Interviewer: A proline in a target loop stands out at this site, with three of the binder's aromatic rings gathered around it. The target is the Bacteroidota 3-deoxy-D-manno-octulosonate 8-phosphate phosphatase KdsC: MNYKIKLEEIKLFVFDYDGVFTDGIVLLMEDGSNVRQANTRDGFAVQWAVKQGMKIAILTGGKEEAVRSRMKLLGVEEVHMGCHNKLQSLKDLCERLDVSLDKVLYMGDDIPDYPAMKEVGLAVCPNDAATDILEIAHYVSPLNGGRGCVRDILEQVMRLKEIWSSENSYKW

The starting minibinder has 68 residues: RYYFPLEDFLNYVRRALALYEEGKYSERMRERFAANFLHDPDDRAAIEELLREGKITVEEFLRLVEPR

Designer: Every structure and binding effect we discuss is computed, and none is a measurement. Each step is compared with the reference, the best design so far.

Interviewer: Binder D8, in helix 1, rests against target L143, while H39, in helix 2, has no consistent partner. Give me a call on D8H with H39F: keep, cut, or indifferent?

Designer: Cut; predicted binding worsens. The variant can't be placed reliably, so contacts don't explain why.

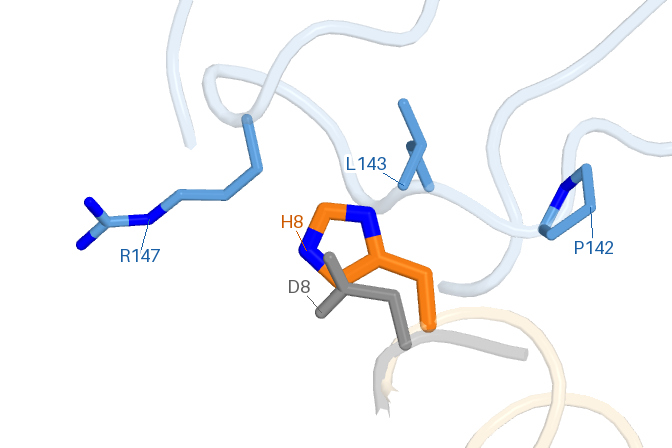
D8H overlaid on the reference pose near target P142 and L143, with the old side chain gray, the new one orange and target residues blue. Throughout, dashed lines are the polar contacts of just the one model drawn; the text counts only contacts that most of the models share.

Interviewer: Binder R32, in helix 2, hydrogen-bonds to the target backbone at L134 and A137 and touches H138 and V140. If I drop R32H with H39W, am I missing a better binder?

Designer: No, drop it; predicted binding declines sharply. No dependable binding mode emerges. Histidine may be too short for those backbone bonds, though H39W could also contribute.

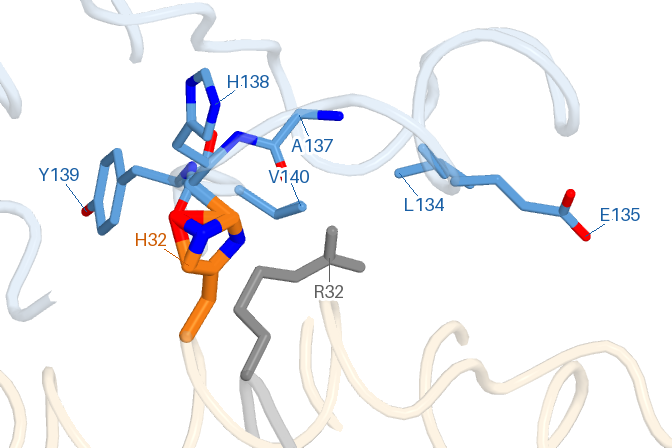
R32H beside target L134, A137, H138 and V140.

Interviewer: Does R32F alone, replacing that same arginine, make this a weaker binder?

Designer: Yes, far weaker in the prediction. Its placement is also uncertain. Phenylalanine cannot donate side-chain hydrogen bonds, which suggests that bulk is no substitute for arginine's long reach and polar tip.

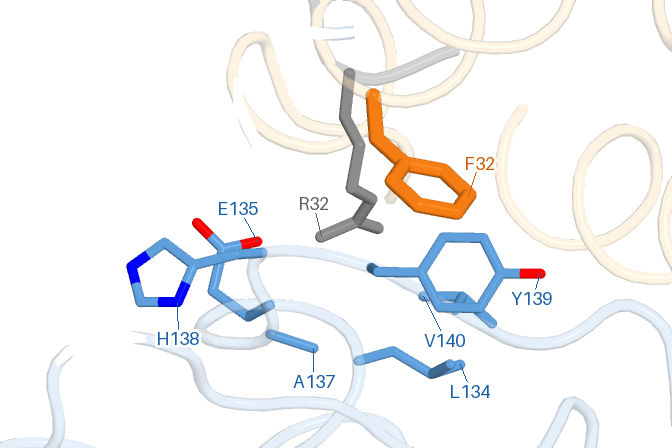
R32F overlaid on the reference pose near target L134, A137 and H138.

Interviewer: The binder's loop residue Y3 lies against target D152 and E155. What's your call on Y3R?

Designer: Keep; predicted binding improves greatly, and this becomes the reference. R3 forms a salt bridge with target D152, hydrogen-bonds to Y139 and touches Q156. Binder R15 also gains contact with target D128 and L134. A positive charge probably suits the acidic patch better than a neutral ring.

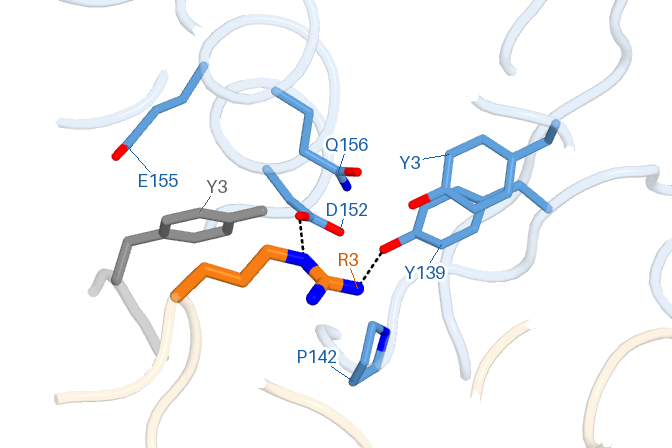
Y3R among target Y139, D152, E155 and Q156.

Interviewer: Binder N36, in helix 2, grazes target Y3 and Y139, and binder H39 now meets target N2. Would dropping N36H with H39Y mean missing a better binder?

Designer: No; computed binding falls steeply. H36 meets target Y139 and P142, and Y39 meets target M1 and N2. The binder shifts, its Y12 leaving target V140 and its R15 losing the bond to target N127. The larger rings may push it out of register.

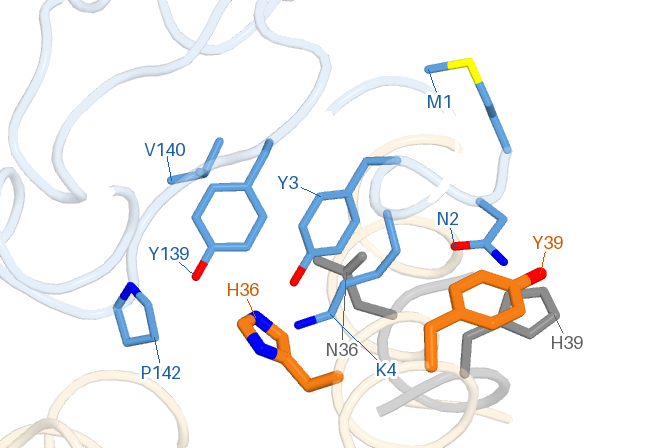
N36H and H39Y near target M1, N2, Y139 and P142.

Interviewer: Binder Y12, in helix 1, covers target N127, V140 and P142; binder E31, in helix 2, makes no lasting contact. Does Y12S with E31A weaken binding?

Designer: Yes, it's modelled as much weaker. Serine still reaches target N127 and P142 but misses V140, and binder R15 leaves target L134. Losing the ring plausibly leaves a gap, though E31A's share is unknown.

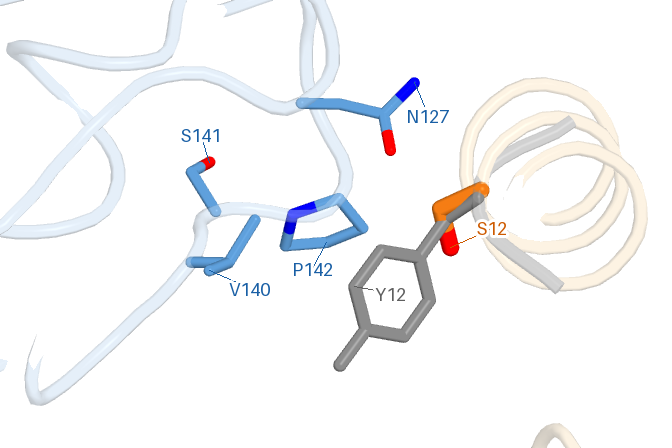
Y12S facing target N127, V140 and P142.

Interviewer: Binder R3 engages target D152, Y139 and Q156, and H39 touches target N2. R3Y with H39F: keep, cut, or indifferent?

Designer: Cut; predicted binding is far worse. Tyrosine retains only target Q156, and F39 just brushes target N2. Undoing the favorable arginine mutation, salt bridge included, likely accounts for much of that.

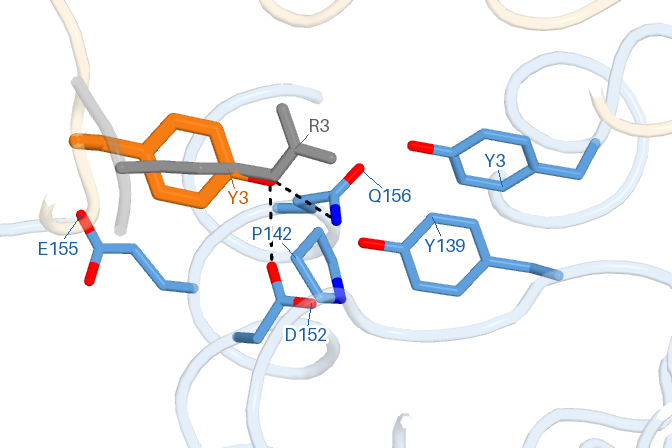
R3Y beside target Y139, D152 and Q156.

Interviewer: Binder S26, in a loop, hydrogen-bonds to target E135. I'm tempted to drop S26F paired with H39Y, beside target N2. Would I miss an improvement?

Designer: No, expected binding declines a long way. F26 touches target E135 without the hydrogen bond, and Y39 stays against target N2. Despite added contacts elsewhere, a nonpolar ring against a carboxylate may be a poor trade.

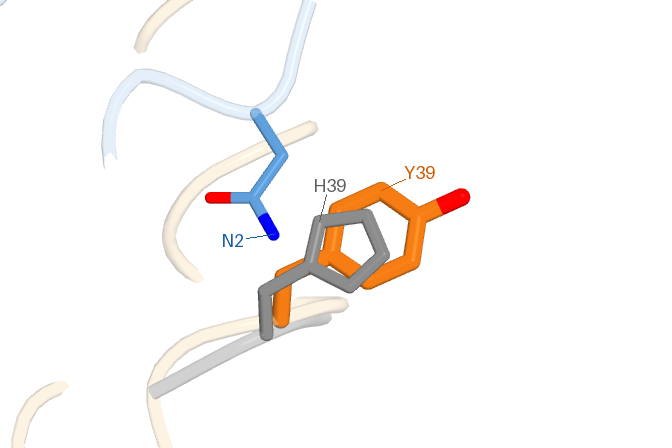
H39Y next to target N2.

Interviewer: Take binder R3, paired with target D152, and binder Y12, over target V140. Does R3Y with Y12F give a weaker binder?

Designer: Yes, much weaker, as modelled. F12 preserves the contacts with target N127, V140 and P142, whereas the new tyrosine only skims target Y139, D152 and Q156. That points toward the lost arginine, without proving Y12F harmless.

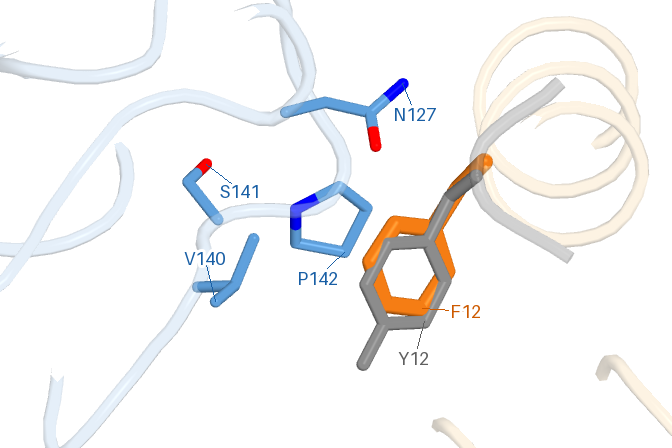
Y12F against target N127, V140 and P142.

Interviewer: Binder F9, in helix 1, touches target P142. Binder R28, in helix 2, bonds to the target backbone at E135, I136 and A137. Your call on F9V with R28H?

Designer: Cut; computed binding worsens. V9 loses steady contact, and H28 keeps only the bond to target A137 while touching H138. Binder R3 also loses its bond to target Y139. Both replacements are shorter, so either may lack the reach.

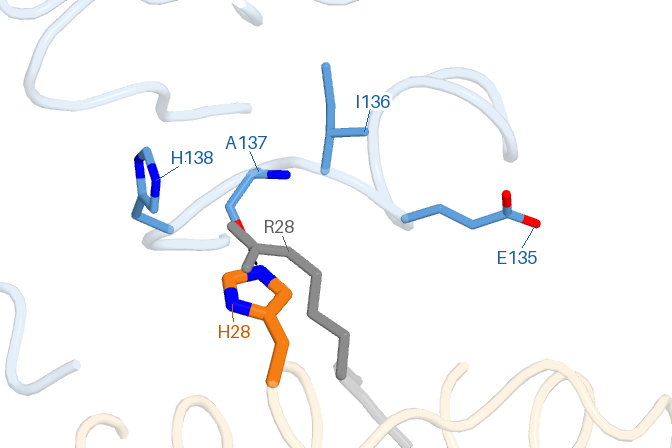
R28H alongside target E135, I136, A137 and H138.

Interviewer: Binder F4, in a loop, sits on target P142 and L143; binder A35, in helix 2, scarcely reaches target M1. Would dropping F4Y with A35S cost me a better binder?

Designer: Yes, keep it; it's predicted to bind better and becomes the reference, with Y3R retained. Y4 has the same partners, and S35 hydrogen-bonds to the backbone of target M1. That bond could help, but neither mutation can take sole credit.

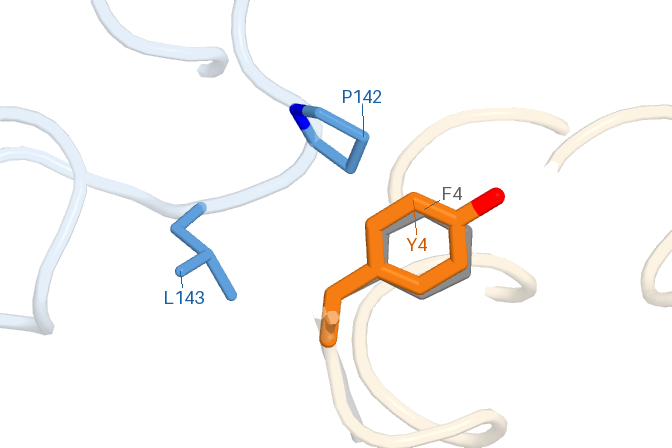
F4Y beside target P142 and L143.

Interviewer: Binder N36 now nestles against target Y3, with H39 still on target N2. Does N36H with H39Y weaken this reference?

Designer: Yes, predicted binding is far weaker. H36 contacts target Y139 and P142 instead, while Y39 keeps target N2. Binder R15 loses its contact with target D128 and its bond to A129, suggesting a disturbance that spreads across the interface.

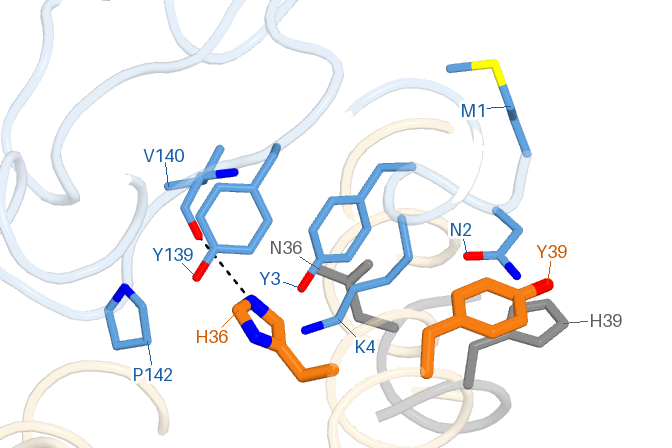
N36H and H39Y near target N2, Y3, Y139 and P142.

Interviewer: And H39Y alone, at that contact with target N2: keep, cut, or indifferent?

Designer: Indifferent; predicted binding is about flat, so the reference retains H39. Y39 still touches target N2. Binder S35 and N36 gain hydrogen bonds to that residue, while the bond to target M1 disappears. This tolerance casts suspicion on the mutations previously paired with H39Y.

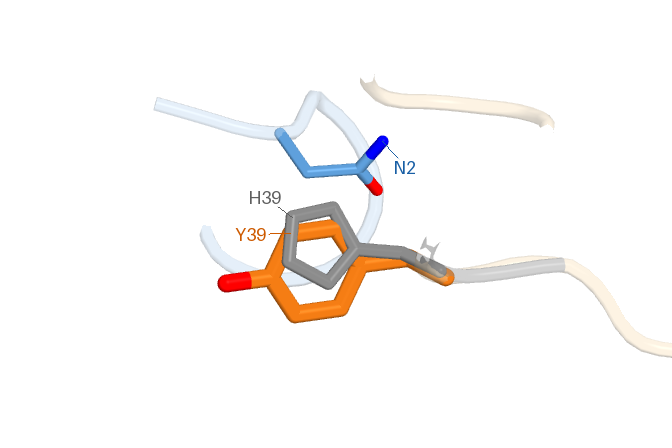
H39Y beside target N2.

Interviewer: Binder Y12 spans target N127, V140 and P142, and N36 meets target Y3. If I drop Y12S with N36H, do I miss anything better?

Designer: No, modelled binding declines heavily. S12 again misses target V140, while H36 touches target Y3 and Y139. Lost packing at one position and added bulk at the other could both matter.

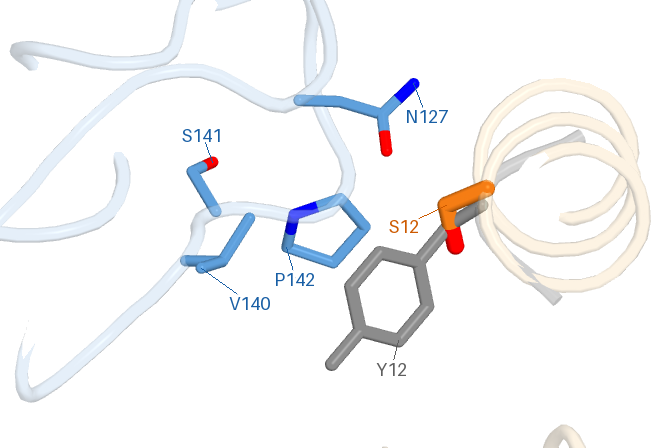
Y12S near target N127, V140 and P142.

Interviewer: Does N36H by itself, changing the residue against target Y3, weaken the binder?

Designer: Yes, by a large predicted margin. Histidine trades target Y3 for Y139 and P142, and binder S35 loses its bond to target M1. This mutation alone is enough to hurt, perhaps because a ring fits poorly where the small amide sits.

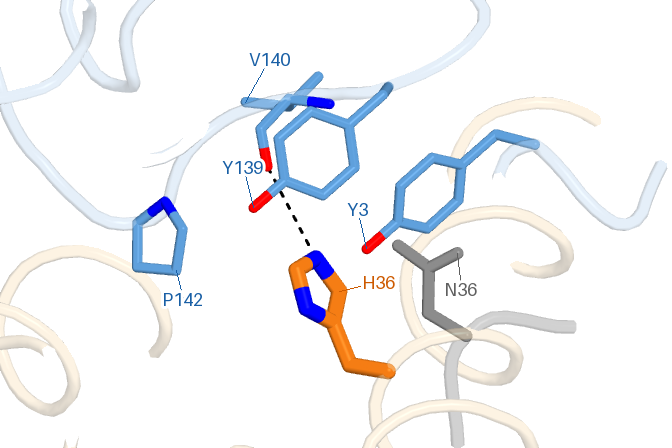
N36H among target Y3, Y139 and P142.

Interviewer: Binder Y4 lies on target P142 and L143, and N36 on target Y3. What's the call on Y4F with N36H?

Designer: Cut; expected binding is much worse. F4 keeps both partners and adds target D152, while H36 touches only target Y139, and the bond to target M1 goes again. N36H could explain the decline, so we learn little about the tyrosine's hydroxyl.

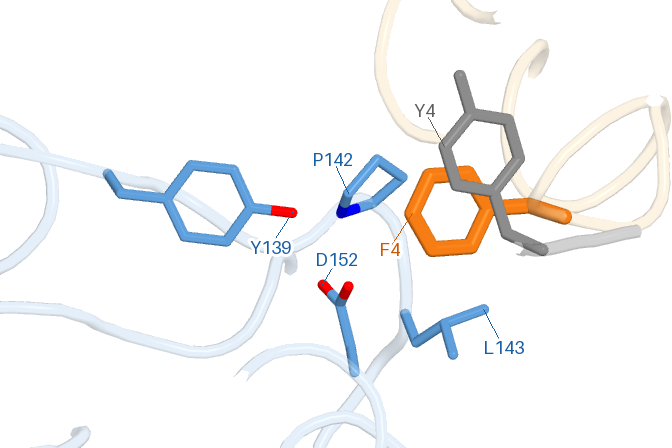
Y4F near target P142, L143 and D152.

Interviewer: Binder M29, in helix 2, leans on target L134 and E135. Does M29N, together with N36Y at the target Y3 contact, weaken binding?

Designer: Yes, severely, according to the prediction. The pose is too uncertain for contacts to explain it. Lost hydrophobic packing and another ring at position 36 are both possible causes.

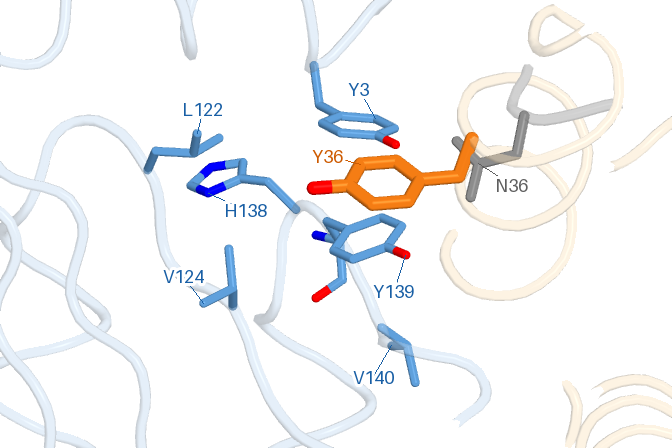
N36Y overlaid on the reference pose near target Y3, H138 and Y139.

Interviewer: Which design comes out best overall?

Designer: The one carrying Y3R, F4Y and A35S, predicted to bind far better than the start, with a confidently modelled interface: RYRYPLEDFLNYVRRALALYEEGKYSERMRERFASNFLHDPDDRAAIEELLREGKITVEEFLRLVEPR

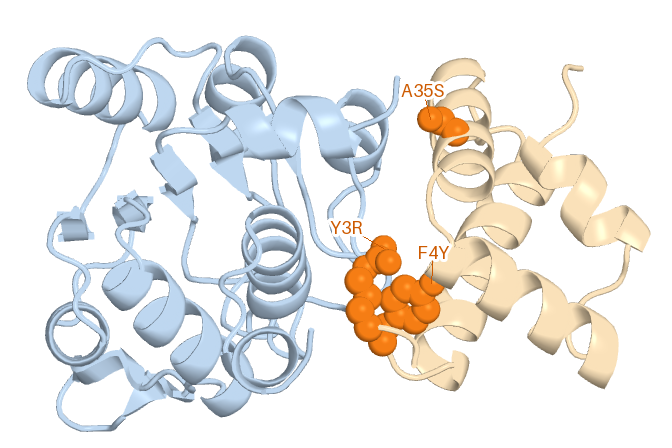
The final complex, with the target pale blue, the binder pale orange, and Y3R, F4Y and A35S as orange spheres.

Interviewer: So what does this target want from a binder?

Designer: The predictions favor arginine at binder position 3, pairing with target D152, and at 32, reaching the target backbone at L134 and A137. Single mutations support both. Binder R15 and R28 make similar backbone bonds, though their contributions aren't isolated.

Around target P142, the favored design has aromatic rings at binder positions 4, 9 and 12. It also has small hydrogen-bonding side chains at 26 and 35, methionine at 29 against target L134, and aspartate at 40 paired with target K4. Those preferences rest on contacts or paired mutations, so they are less certain. Position 39 accepts histidine or tyrosine.

The predictions argue for keeping a compact asparagine at binder position 36 and against shrinking the ring at 12. Above all, avoid trading the arginines at 3 and 32, or that asparagine, for aromatic rings.